Target, a molybdopterin-binding oxidoreductase domain from Bacteroidota: MCNSSKKEKEDSIATEKVSKTDNDKHAVLTPADSLKMVNHTIEVKGDVEFPLQLSVDSLKKMKVVTIDNFKVVCQSGEVKKDNKVCKGVLLKDILEKAKIKQDGHKDRNFYIVARASDDYKATFSWAEIFNNPTGENAFVLFEENGKPLKSGEMIAICKNDIKTGPRHVYWLKSIEVYRVK

Starting design, a 73-residue minibinder: SSSEEEELEDEIFHARRRIAFLERVLAAMAQEEAANPNPPEGEKAAADALRRKLQDLLREIRQRLRELLEERQ

Folding the sequences together gives this model.
Amino acid sequence: MCNSSKKEKEDSIATEKVSKTDNDKHAVLTPADSLKMVNHTIEVKGDVEFPLQLSVDSLKKMKVVTIDNFKVVCQSGEVKKDNKVCKGVLLKDILEKAKIKQDGHKDRNFYIVARASDDYKATFSWAEIFNNPTGENAFVLFEENGKPLKSGEMIAICKNDIKTGPRHVYWLKSIEVYRVK
Amino acid sequence: SSSEEEELEDEIFHARRRIAFLERVLAAMAQEEAANPNPPEGEKAAADALRRKLQDLLREIRQRLRELLEERQ
């Protein structure tokens, strides 16, 4: 019978050589995880009656708002000034569709997390969305100048922030509702 | 003014995040290719097309970051 310890040694060496990477540590994504990080839907979940999976096509079937005359919000991977026109849906409308699990109309102690694929987060309180001008200024965008966005198909923004960058969520992955404990 | 300086710093911060994210995705795709060198041809073509799109975007964002850093000096 053929026995080949050199075959196993050569296979071991080849495997070790192929698996060697320069900068990998312990936070390397699996191949399946890498494909998920560039996918085409966002999940609405948590303390909601009706969890949602939203694509750009889903958002287009909701109340679409046209937004113009802003600079930072429309930078989806291209540098353009002033004349950008974006389309999106109010975060408030998305949350109304999912229906936050309130125990009566005075149950208001929730916060909302907009989470990116790289785990960057922006947070909103229930009152900020439903009892503050921010509720008319927080959007999920899906289009810039008639074209799909480049840094994720959907991003979250808050237009009325004093500095808009901190709540600018590229590669939006999920909208999560949590009851304050 | 300091408001313009803070907006510039926010743009730099986000450009660096986007670069880091794209680099991780591309590295994971390279590991998958090394671990599975003979996938079905349809899957290979789709992965190659996605890799090219992500590489193009990474190049654009790196160029934008250079411009922002020059503006900051």

The binder's first helix lies along a site made largely of loops, running from target Lys163 past Gly165, Tyr120, Asp118 and Trp171 to Met37. Its second helix meets target Lys150. All structures and outcomes here come from computation rather than measurement. Each mutant is made from, and compared with, the current lead, initially the starting design. Changed residues always belong to the binder.

## Mutant 1: Arg18→Glu

Arg18 hydrogen-bonds to target Ser151 and rests against Tyr170 and Trp171. Arg18→Glu behaves as an improved binder in the prediction and becomes the current lead. The pose shifts, and Glu18 hydrogen-bonds to both Ser151 and Trp171. A carboxylate can accept a bond from the indole NH, which arginine cannot, and this may explain the gain.

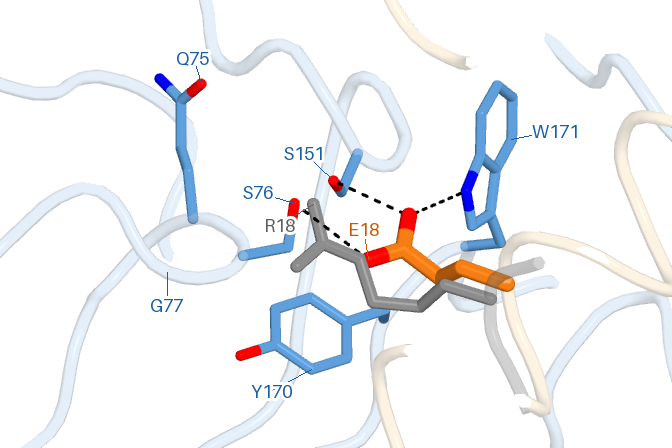
Arg18→Glu near target Ser151, Tyr170 and Trp171, with the old side chain gray, the new one orange and target residues blue. Here and below, any dashes link polar atoms that lie close in one sampled model; a bond that most other predictions lack is treated as absent in the text.

## Mutant 2: Phe21→Lys and Glu67→Trp

Phe21 sits against target Met37, Ser117 and Trp171, while Glu67 has no stable partner. The pair is expected to weaken binding greatly, and no reliable complex emerges. A charge in a largely nonpolar contact is the likelier cause, although the changes are not separated.

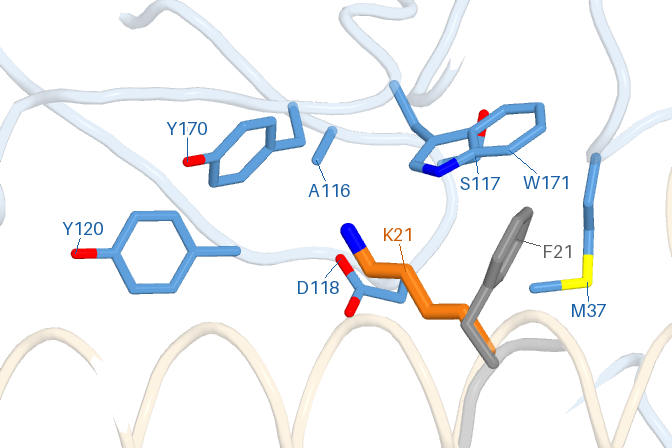
Phe21→Lys, overlaid on the earlier pose, near target Met37, Ser117 and Trp171.

## Mutant 3: Arg24→Ser

Arg24, in the first helix, only grazes target Met37. With serine here, predicted binding worsens sharply, and the binder cannot be placed with confidence. So light a contact does not explain the loss.

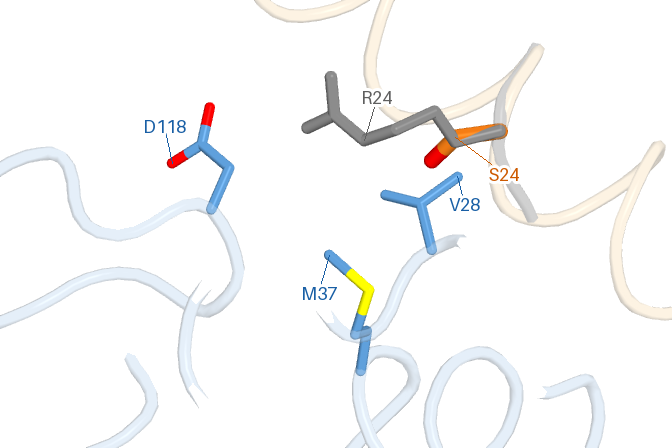
Arg24→Ser, overlaid on the earlier pose, near target Met37 and Asp118.

## Mutant 4: Glu18→Asp

Glu18 hydrogen-bonds to target Ser151 and Trp171. As a result of Glu18→Asp, much predicted affinity is lost. Asp18 keeps the Ser151 bond but no longer engages Trp171, though binder Leu22 and Leu57 now touch that ring. The charge is the same, so reach probably matters.

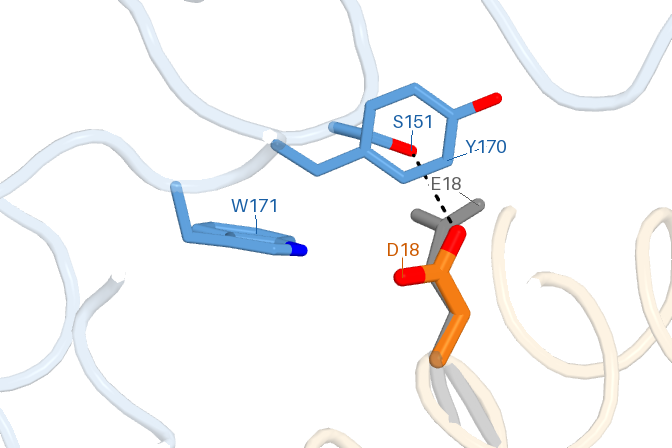
Glu18→Asp near target Ser151, Tyr170 and Trp171, with the old binder overlaid on the new pose.

## Mutant 5: His14→Phe and Phe21→Tyr

His14 touches target Tyr120 and Tyr170 and hydrogen-bonds to the Gly165 backbone; Phe21 meets Met37, Ser117 and Trp171. The mutant is modelled as a far looser binder than the current lead. Tyr21 gains a bond to the Met37 backbone, but Phe14 cannot bond to Gly165. The pose shifts, and binder Glu6 no longer lies against target Lys163. Either change could be responsible.

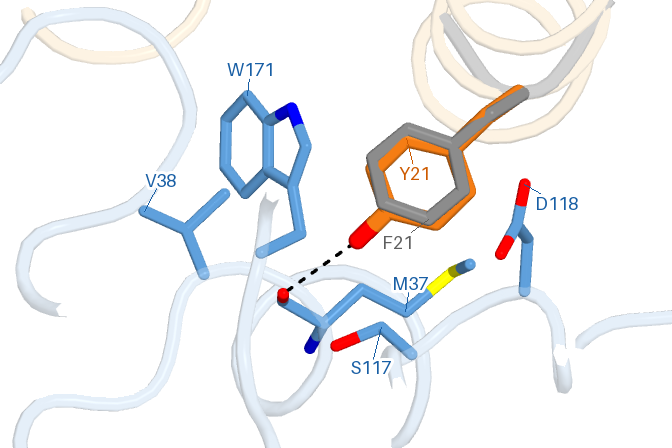
Phe21→Tyr near target Met37, Ser117 and Trp171, with the old binder overlaid on the new pose.

## Mutant 6: Phe21→His

This time Phe21, between target Met37 and Trp171, changes alone. Once histidine is introduced, the computed interaction weakens greatly. His21 hydrogen-bonds to Ser117 but leaves Met37, and binder Val25 loses target Val38. The polar ring seems a poor substitute for nonpolar packing.

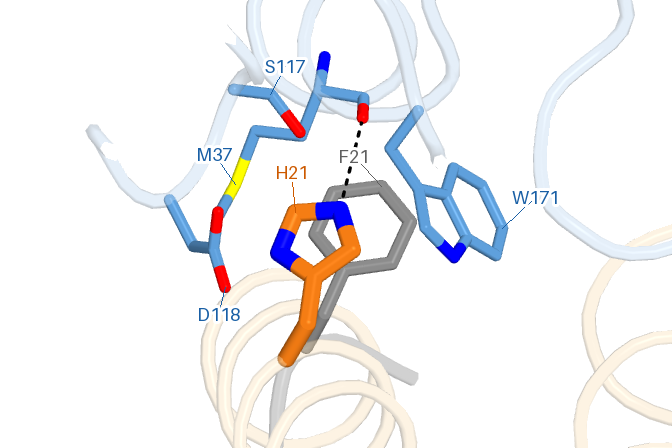
Phe21→His near target Met37, Ser117, Asp118 and Trp171.

## Mutant 7: Phe13→His

Phe13, in the first helix, leans on target Tyr120. Phe13→His behaves as a compromised binder in the model. His13 only brushes the tyrosine, suggesting that the larger, more hydrophobic ring provides useful packing.

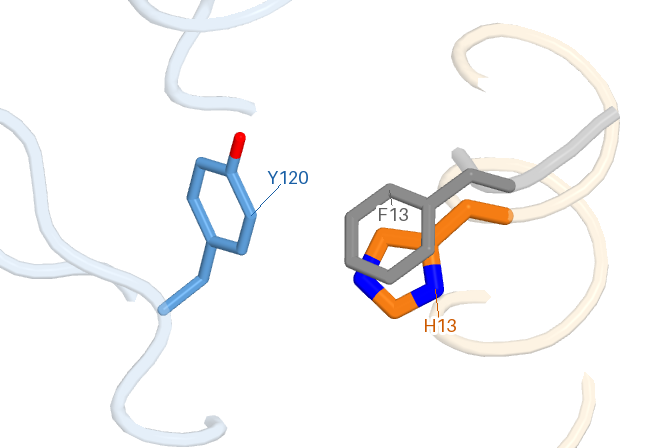
Phe13→His beside target Tyr120.

## Mutant 8: Leu57→Glu

Leu57, in the second helix, lies against target Lys150. The expectation is that glutamate here weakens binding. Glu57 keeps that contact and hydrogen-bonds to the Ser151 backbone, but forms no salt bridge. Leucine may better suit the hydrocarbon stem of a lysine already paired with binder Glu60.

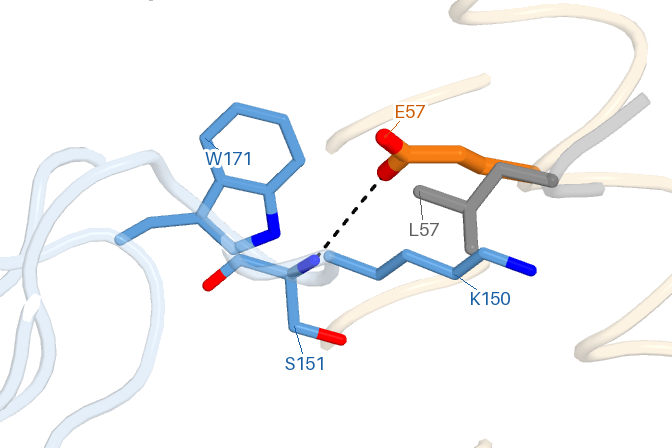
Leu57→Glu near target Lys150, Ser151 and Trp171.

## Mutant 9: Arg17→Met

Arg17 forms a salt bridge with target Asp118, rests on Tyr120 and hydrogen-bonds to the Tyr170 backbone. With methionine, predicted binding worsens severely, and no dependable pose is found. Methionine offers length but cannot replace the polar bonds, which probably anchor the helix.

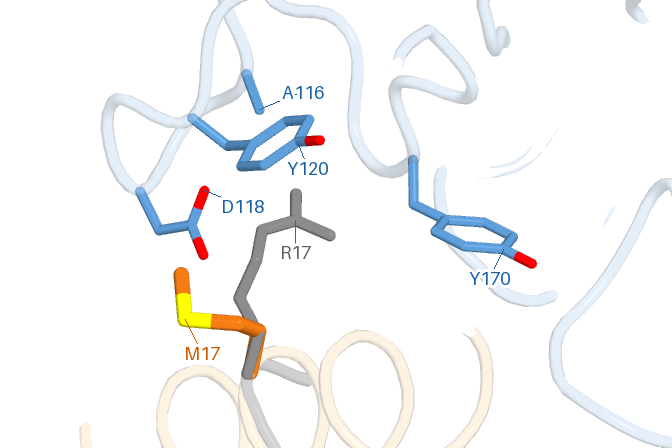
Arg17→Met, overlaid on the earlier pose, near target Asp118, Tyr120 and Tyr170.

## Mutant 10: Glu32→Leu

Glu32, late in the first helix, scarcely reaches target Pro31. As a result of Glu32→Leu, predicted affinity is gained, and this mutant becomes the current lead. Leu32 settles against the proline, whose nonpolar ring likely suits leucine better than a carboxylate.

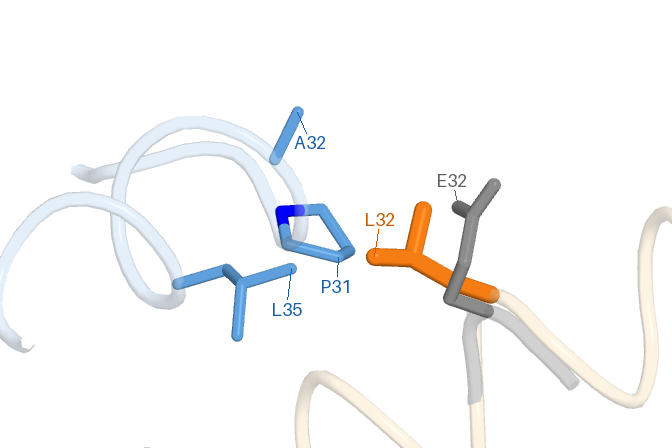
Glu32→Leu near target Pro31, Ala32 and Leu35.

## Mutant 11: Asp10→Gln and Arg17→Trp

Asp10 touches target Gly165, and Arg17 engages Asp118, Tyr120 and Tyr170. The resulting binder is predicted to be much looser than the current lead, and its placement is uncertain. Losing the arginine's salt bridge could suffice, so little can be concluded about Gln10.

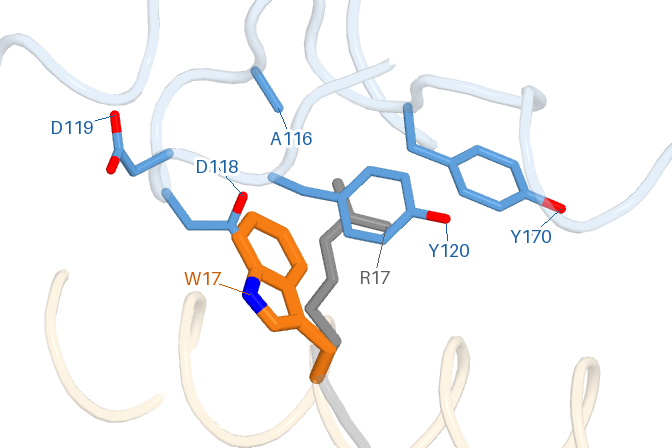
Arg17→Trp, overlaid on the earlier pose, near target Asp118, Tyr120 and Tyr170.

## Mutant 12: Arg17→Leu

Arg17, the partner of target Asp118, now changes alone. Once leucine is introduced, the modelled interaction weakens drastically, again without a trustworthy pose. Methionine, tryptophan and leucine differ in shape but all lack the charged guanidinium group, which appears to be what this spot needs.

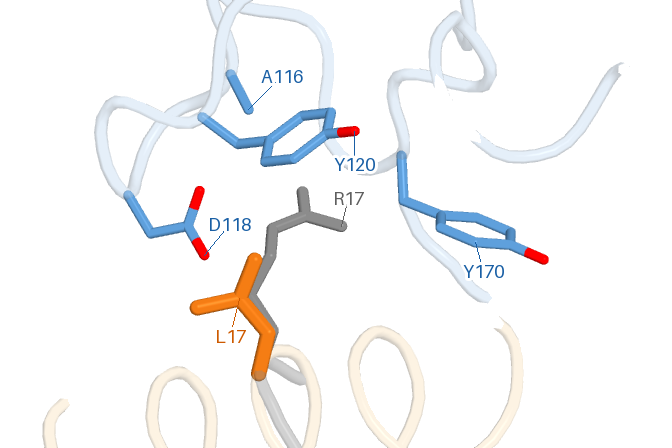
Arg17→Leu, overlaid on the earlier pose, near target Asp118, Tyr120 and Tyr170.

## Mutant 13: Ser3→Val and Phe21→Met

Ser3 has no lasting target contact, while Phe21 meets target Met37, Ser117, Asp118 and Trp171. The mutant behaves as an improved binder in the prediction, and both changes enter the current lead. In a shifted pose, Val3 grazes target Ile162, and Met21 fits against Met37, Val38 and Trp171. A flexible nonpolar chain may suit this patch better than a ring, but neither change is tested alone.

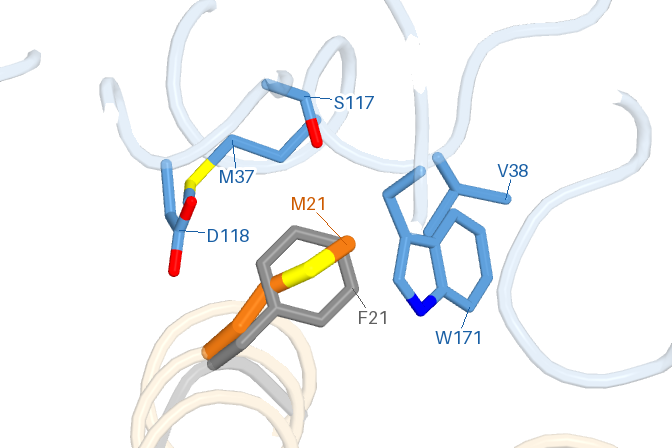
Phe21→Met near target Met37, Val38 and Trp171.

## Mutant 14: Glu41→Pro and Leu57→Tyr

In the second helix, Glu41 has no regular partner and Leu57 contacts target Lys150. Together the changes are expected to weaken binding. Pro41 stays clear of the target, Tyr57 touches Lys150 and Ser151, and the pose shifts, parting binder Met21 from target Val38. The bulkier ring or the proline's constraint on the backbone could be the cause.

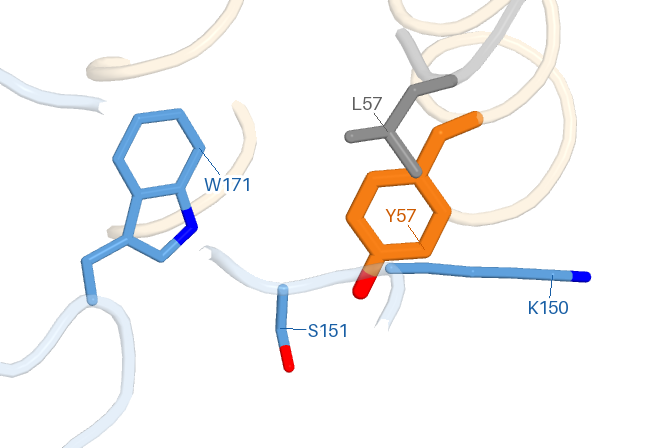
Leu57→Tyr near target Lys150, Ser151 and Trp171.

## Mutant 15: Glu18→Tyr

Glu18 touches and hydrogen-bonds to target Ser151 and Trp171. With tyrosine, computed binding worsens greatly. Tyr18 still touches both but bonds instead to the Lys150 backbone, and the shifted binder loses the contact of its Met21 with target Val38. Like arginine and aspartate, tyrosine lacks the bond to Trp171, which may be what sets glutamate apart.

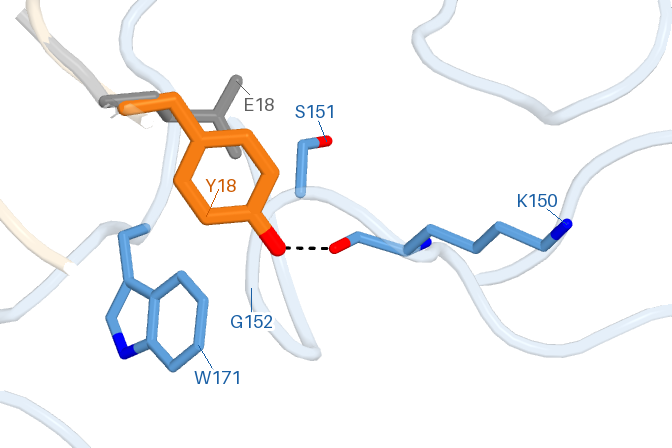
Glu18→Tyr near target Lys150, Ser151 and Trp171.

## Mutant 16: Gln31→Glu

Binder Gln31 rests against target Pro31. With Gln31→Glu, predicted affinity is neither gained nor lost, and the current lead stands. Glu31 keeps the contact despite a shift in pose, probably because the two side chains are so alike in shape.

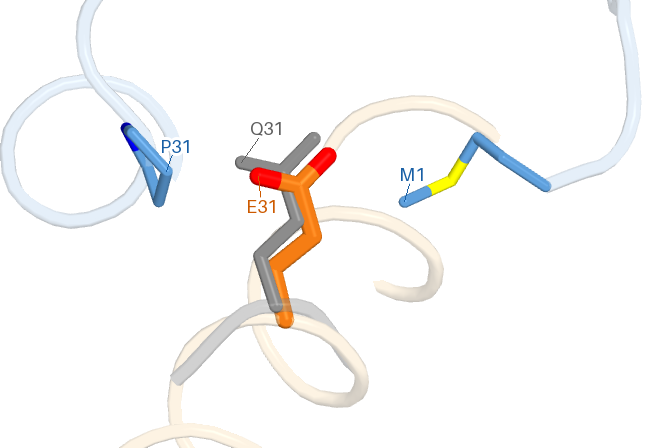
Gln31→Glu near target Pro31 and Met1.

## Mutant 17: Ser1→Asn

Ser1, at the binder's N-terminus, makes no consistent target contact. The mutant is modelled as about as tight a binder as the current lead and is not carried forward. Asn1 also stays clear of the target, which likely explains the tie.

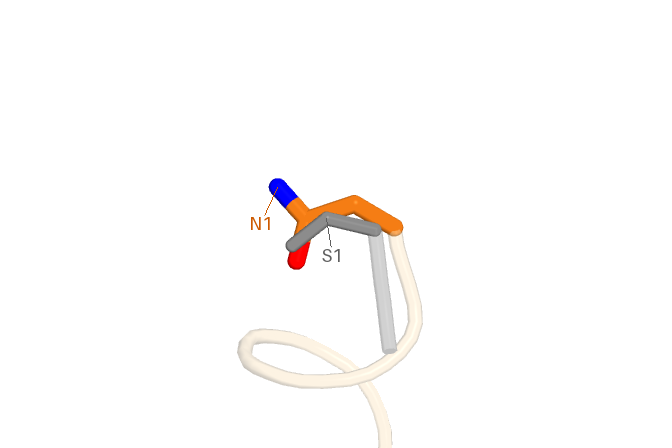
Ser1→Asn, with no target residue close enough to draw.

## Mutant 18: Leu69→Glu

Leu69, late in the second helix, has no steady partner on the target. Once glutamate is introduced, the predicted interaction persists essentially unaltered, so the current lead is retained. Glu69 likewise finds no partner, and a new contact between binder Val25 and target Met37 brings no evident benefit.

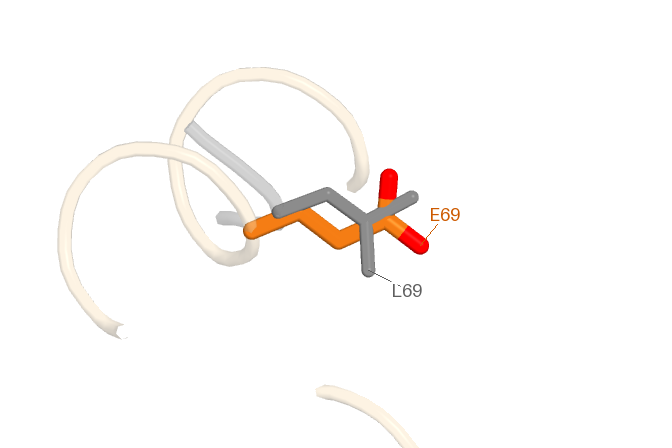
Leu69→Glu, with no target residue close enough to draw.

## What the predictions favor

The best design is mutant 13, which carries Ser3→Val, Arg18→Glu, Phe21→Met and Glu32→Leu. It has a confidently modelled interface and is predicted to bind far better than the starting design.

Final design: SSVEEEELEDEIFHARREIAMLERVLAAMAQLEAANPNPPEGEKAAADALRRKLQDLLREIRQRLRELLEERQ

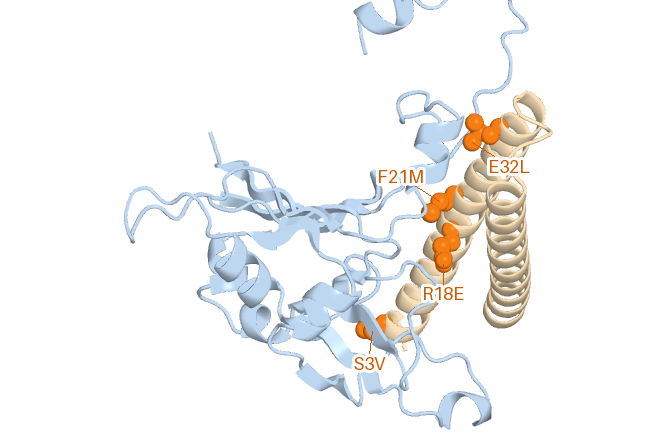
The final complex, with the target pale blue, the binder pale orange and side chains that differ from the start as orange spheres.

The predictions favor a first helix with a polar center flanked by nonpolar packing. At the center, binder Arg17 pairs with target Asp118, and binder Glu18 has the reach to hydrogen-bond to both Ser151 and Trp171. Around them, the favored binder residues are Phe13 against target Tyr120, a nonpolar residue such as methionine at 21 against Met37 and Trp171, Leu32 against Pro31, and, from the second helix, Leu57 against Lys150. Binder His14 bonds to target Gly165, and binder Glu6 and Glu60 pair with target Lys163 and Lys150, though none is tested alone.

The predictions disfavor hydrophobic replacements for binder Arg17, shorter or bulkier residues at 18, polar residues at 13 and 21, glutamate at 57 and, for unclear reasons, serine at 24. Binder positions 1, 31 and 69 tolerate the changes tried. A new hydrogen bond appears to be worth little here if it costs an existing anchor or nonpolar packing.